Designing a small helical binder for dihydrolipoyl dehydrogenase

A phenylalanine stood out on one helix of the target, its aromatic ring set among leucine, methionine and alanine, with lysines nearby. The target was dihydrolipoyl dehydrogenase from Eubacteriales, possibly just one domain of it, and the binder was a 92-residue miniprotein. Every structure and binding effect described here was computed, not measured.

Target sequence: MDNFKAVYKILTQLEKDMDLPHPQIEKIDHTALGVSENRWMCYMEMMEDCGYIKGASIMTDITGEKTCDCTNIQITLKGLEYLQENSIMRKLFYAARDIKSVTPGI

Starting binder: HLFKKFSKKEKDKIARRLERQGDALAKKNADFSKIESILNRIAAVVRGDLSADELEDLIMDLAMAMGKHKEHEEDFEEVVDFLEDFVDALNN

That ring was the target's Phe93. The binder faced the site mainly with its third and fourth helices. Each variant was made from the baseline, meaning the best design up to then, and compared with it.

When alanine 63 to glycine was made, predicted binding was better. In the binder's third helix, Ala63 had rested against the target's Met89, Leu92 and Phe93, which glycine only grazed. Binder Met60 lost contact with target Lys5, but the backbone of binder Gly67 gained a hydrogen bond to target Asn86. Removing the methyl group may have let the helix settle differently. This became the baseline.

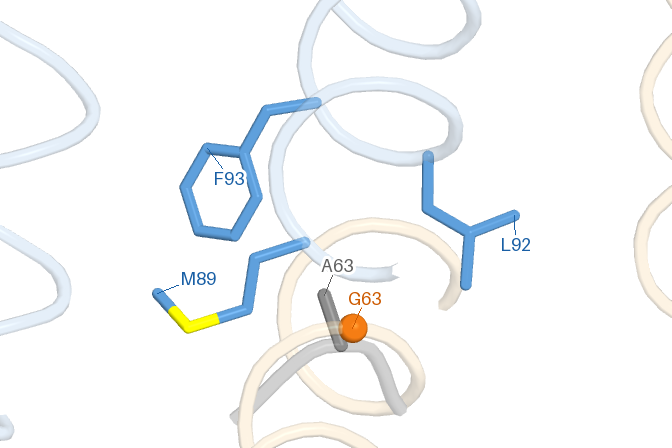
Alanine 63 to glycine, with the old side chain gray, the new residue orange, and target Met89, Leu92 and Phe93 blue. Only one of the repeated predictions is pictured each time, with dashes for its possible hydrogen bonds; the description keeps to bonds found in a majority of the models.

It seemed that aspartate 61 to glutamate with leucine 83 to arginine left predicted affinity far lower. Asp61 had formed a salt bridge with target Lys5, and Leu83, in the fourth helix, had touched target Leu92. No reliable complex emerged. A charge in place of a greasy contact was the likelier cause, but the mutations were not separated.

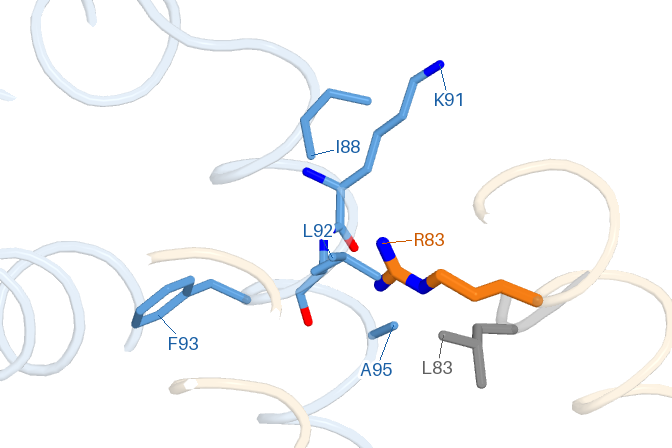
Leucine 83 to arginine, overlaid on the earlier pose near target Ile88, Lys91 and Leu92.

Carrying leucine 55 to glutamine, the binder was predicted to attach much less firmly. Leu55, in the third helix, had lain against target Ile99, and the variant could not be placed with confidence. A polar amide was probably a poor substitute for that close hydrocarbon fit.

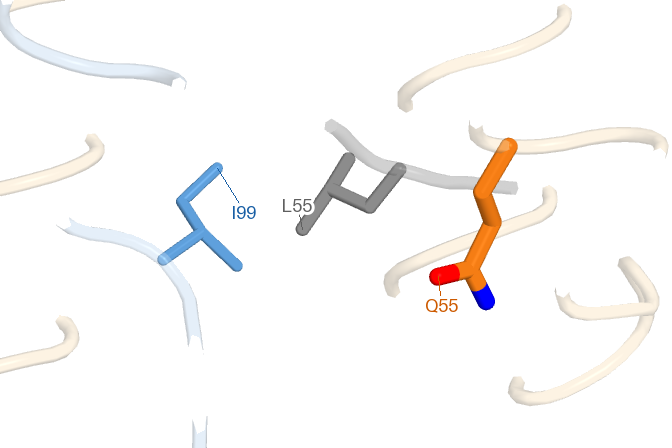
Leucine 55 to glutamine, overlaid on the earlier pose beside target Ile99.

Swapping in methionine 60 to alanine left an equally good binder in the prediction. From the third helix, methionine had reached the target's Lys9, Phe93 and Ala96, while alanine touched only Phe93. The longer side chain apparently added little, and the baseline was kept.

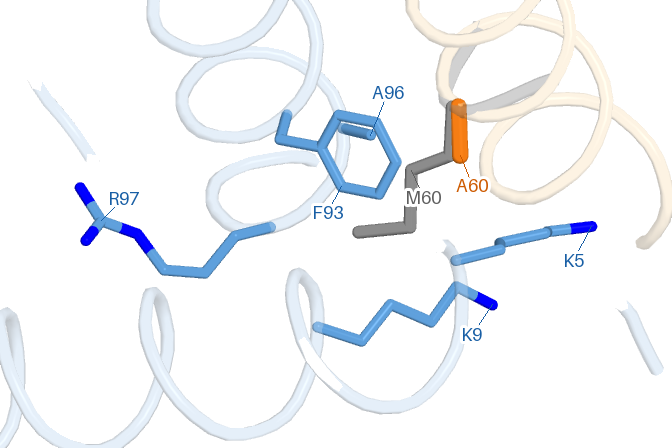
Methionine 60 to alanine near target Lys9, Phe93 and Ala96.

The mutant with methionine 60 to glutamate and glutamate 84 to isoleucine looked like an improvement in predicted binding. Glu60 kept contact with target Phe93 and Ala96, reached Lys5, and formed salt bridges with Lys9 and Arg97, as binder Glu56 now did too. Ile84, in the fourth helix, lay against target Lys91 as glutamate had. Binder Val80 lost target Lys91, and binder Leu83 lost target Leu92. An acid plausibly suited this positive patch, though neither mutation could be credited alone. Both entered the baseline.

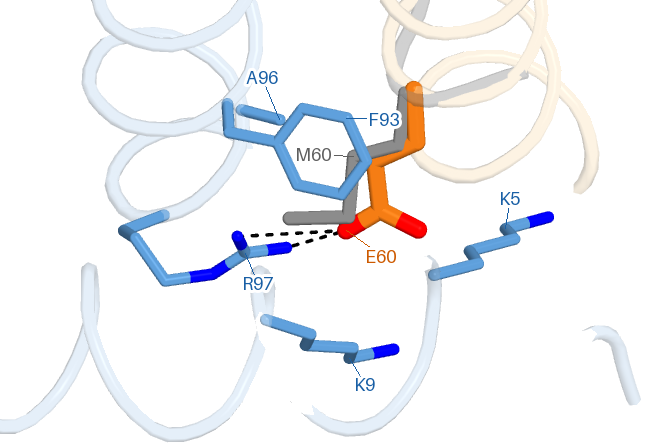
Methionine 60 to glutamate among target Lys5, Lys9, Phe93 and Arg97.

With glutamate 60 to serine and valine 80 to leucine, predicted affinity fell. Serine touched only target Phe93, giving up the salt bridges, and binder Glu56 lost target Arg97. Leu80, in the fourth helix, met target Ile88 and Leu92 as valine had. Binder Asp57 newly paired with target Lys9, and binder Phe76 reached target Ile88. The lost charge may explain the decline, though the larger leucine could have contributed.

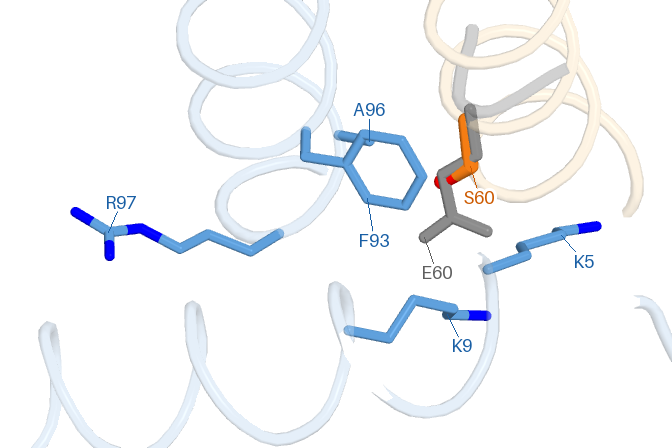
Glutamate 60 to serine near target Lys9, Phe93 and Arg97.

When methionine 66 to phenylalanine was made, predicted binding was far poorer. Met66, in the third helix, had leaned on target Ile88, and the variant gave no dependable binding arrangement. Both side chains are hydrophobic, so perhaps a rigid ring could not fit where a flexible chain had.

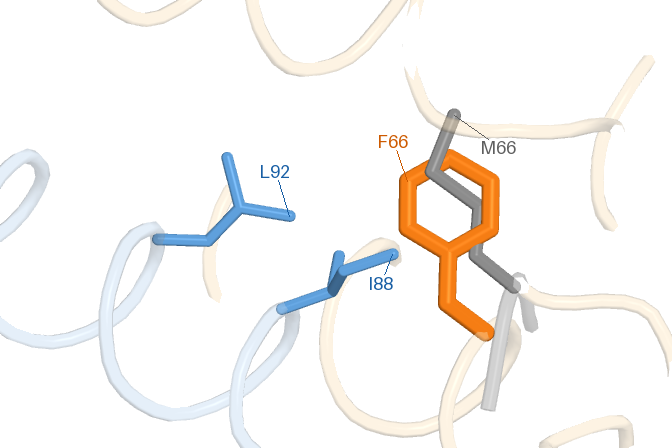
Methionine 66 to phenylalanine near target Ile88 and Leu92.

It appeared that leucine 55 to tryptophan left computed affinity much lower. Tryptophan still touched target Ile99, so the contacts did not explain the loss. Taken with the glutamine result, this suggested that the position needed leucine's size and shape as well as its greasiness.

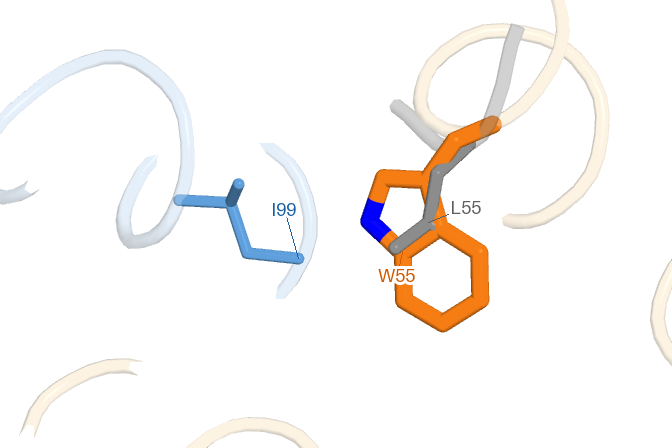
Leucine 55 to tryptophan beside target Ile99.

Carrying glutamate 73 to glutamine, the binder was expected to attach less firmly. Both residues lay against target Ile88 from the fourth helix, although the distant salt bridge between binder Glu56 and target Lys9 disappeared. The local contacts did not show why the charge should matter.

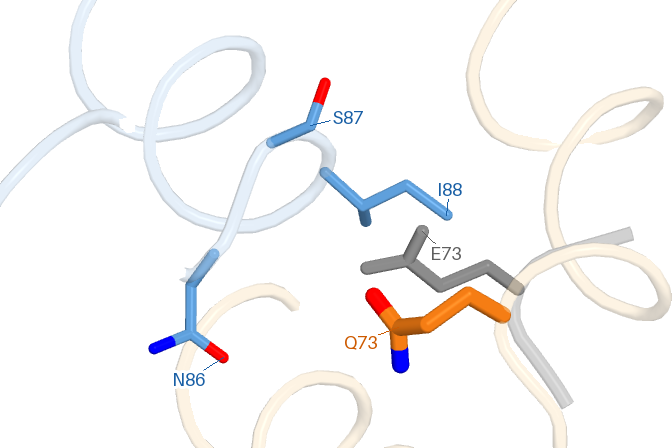
Glutamate 73 to glutamine near target Asn86, Ser87 and Ile88.

Swapping in leucine 2 to glycine and glutamate 56 to arginine left predicted binding about the same. Leu2, in the binder's opening loop, had by now been touching target Val102, whereas glycine merely brushed Thr103. In the third helix, Arg56 traded salt bridges with target Lys9 and Arg97 for hydrogen bonds to the backbone of Ala96 and Ile99. Binder Asn91 gained bonds to the backbone of target Asp98 and Lys100, while binder Glu60 lost target Arg97. Gains and losses may have canceled, and neither mutation was adopted.

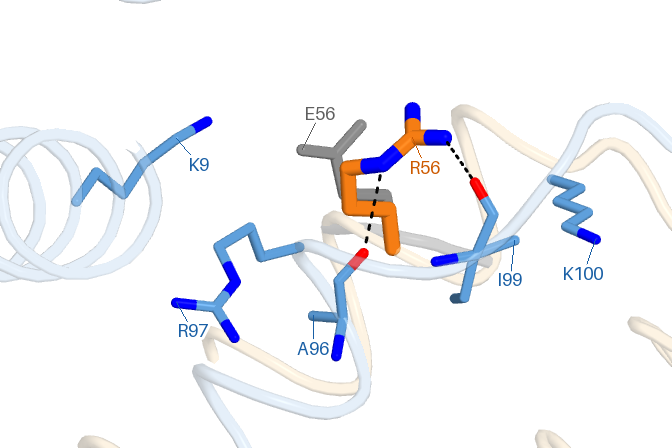
Glutamate 56 to arginine near target Lys9, Ala96, Arg97 and Ile99.

The mutant with glutamate 56 to arginine and leucine 58 to alanine looked like a step forward in predicted affinity. Arg56 again exchanged its salt bridges for bonds to the backbone of target Ala96 and Ile99, a natural role for a side chain rich in hydrogen bond donors. Binder Asn91 again engaged target Asp98 and Lys100, and binder Glu60 lost target Arg97. Neither leucine nor alanine at 58, also in the third helix, touched the target consistently, so any effect there was presumably indirect. The pair joined the baseline.

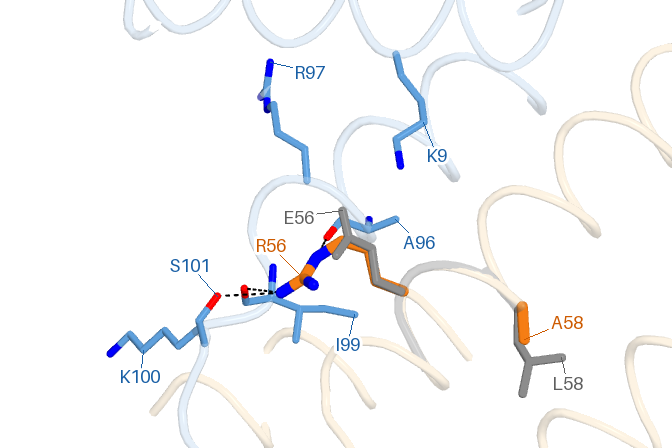
Glutamate 56 to arginine and leucine 58 to alanine, with target Ala96, Ile99 and Lys100.

With methionine 64 to glutamate and glutamate 73 to isoleucine, predicted affinity fell sharply. Met64, in the third helix, had nestled among the target's Phe4, Lys5, Met89 and Phe93, and Glu73 had touched Ile88. No trustworthy complex was obtained. Burying an acid among mostly greasy residues was probably costly, but position 73 had also proved sensitive.

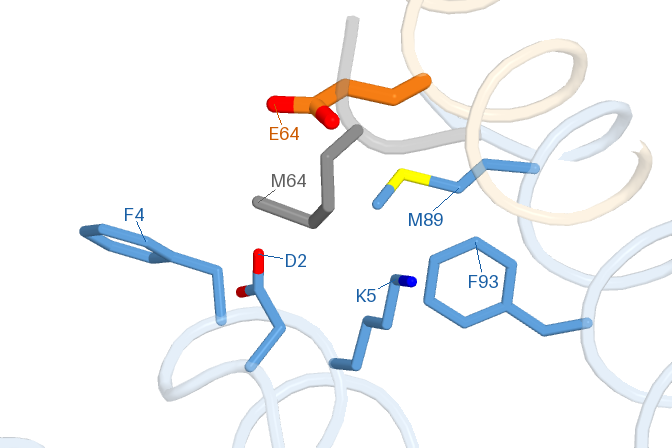
Methionine 64 to glutamate among target Phe4, Lys5, Met89 and Phe93.

When leucine 55 to asparagine and arginine 56 to histidine were made, predicted binding was much poorer. Asparagine scarcely reached target Ile99. Histidine touched target Ala96 and Ile99 but kept a backbone hydrogen bond only to Ala96. The earlier results at 55 pointed toward the missing leucine, without clearing histidine.

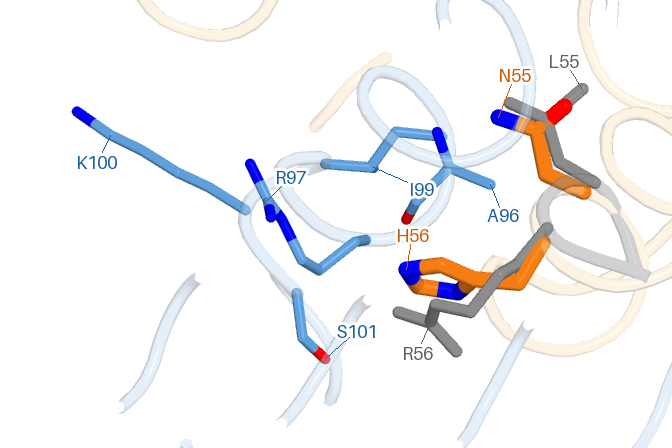
Leucine 55 to asparagine and arginine 56 to histidine near target Ala96 and Ile99.

It seemed that serine 51 to glycine left predicted affinity lower. This binder loop position had no lasting contact with the target in either form, so the interface offered no explanation. Glycine may have loosened the loop leading into the third helix.

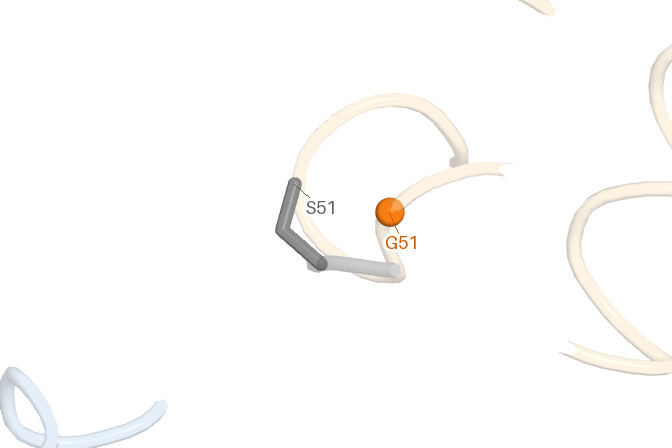
Serine 51 to glycine, with the old binder overlaid on the new pose and no target residue close enough to draw.

Carrying valine 87 to alanine, the binder was predicted to attach about as firmly. Alanine still met target Ile99 from the fourth helix, and binder Arg56 now leaned on Ile99 too, perhaps making up for the lost bulk. The baseline retained valine.

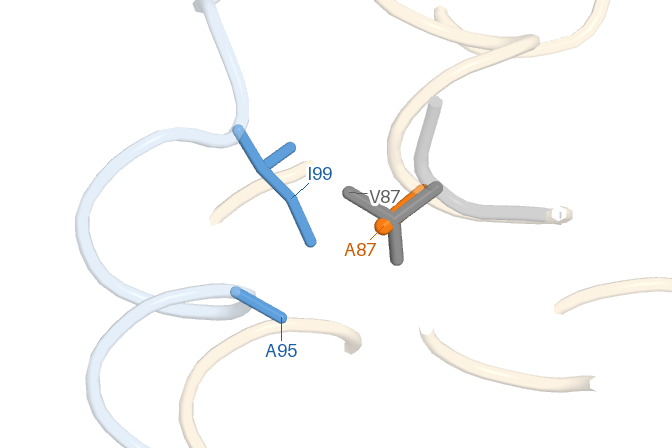
Valine 87 to alanine near target Ala95 and Ile99.

Swapping in leucine 62 to glutamine left a far weaker binder in the prediction. Leu62, in the third helix, had pressed against target Leu92, and the variant found no convincing placement. A polar group probably disrupted this hydrophobic contact or the binder's own packing.

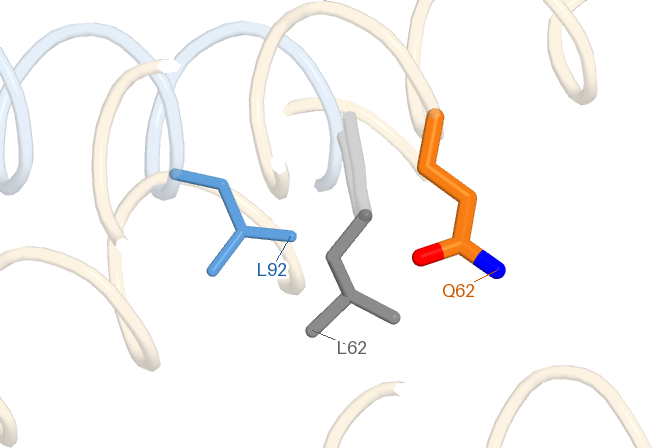
Leucine 62 to glutamine, overlaid on the earlier pose beside target Leu92.

The arginine 56 to glutamate mutant looked like a wash in predicted binding. Glutamate gave up the backbone hydrogen bonds, stayed against target Ala96 and regained the salt bridge with Lys9, while binder Val87 lost target Ile99. Either charge could evidently find a partner, which suggested that the earlier gain owed more to Ala58 than to Arg56. Arginine stayed.

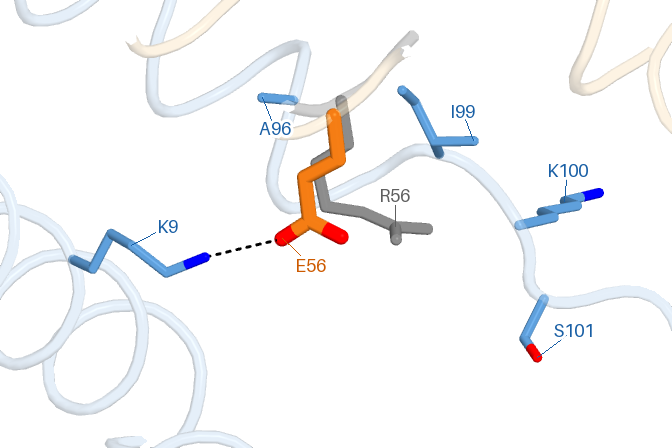
Arginine 56 to glutamate near target Lys9, Ala96 and Ile99.

The best design thus carried glutamate 56 to arginine, leucine 58 to alanine, methionine 60 to glutamate, alanine 63 to glycine and glutamate 84 to isoleucine. Its interface was confidently modelled, and its predicted binding was far better than at the start.

Final binder: HLFKKFSKKEKDKIARRLERQGDALAKKNADFSKIESILNRIAAVVRGDLSADELRDAIEDLGMAMGKHKEHEEDFEEVVDFLIDFVDALNN

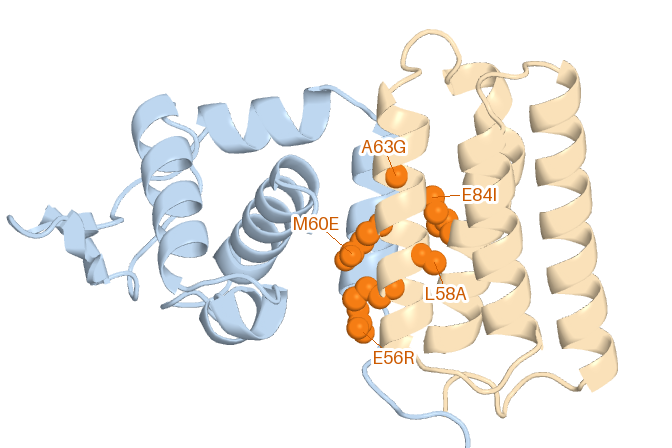
The whole final complex, with the target pale blue, the binder pale orange and the changed side chains as orange spheres.

Overall, the predictions favored well-fitted aliphatic side chains along the target's hydrophobic strip: binder Leu55 against Ile99, Leu62 against Leu92, Met66 against Ile88 and, less certainly, Met64 beside Phe4, Met89 and Phe93. They preferred glycine to alanine at binder position 63. Around the strip, they favored acids at binder positions 57, 60 and 61 facing target Lys5 and Lys9, although only paired mutations supported Glu60 and Ile84. Binder position 56 accepted arginine or glutamate, 87 accepted valine or alanine, and alanine seemed useful at 58. The changes to avoid were polar or charged replacements at 55 and 62, and probably at 64 and 83, aromatic rings at 55 and 66, and the loss of the binder's Glu73 or Ser51.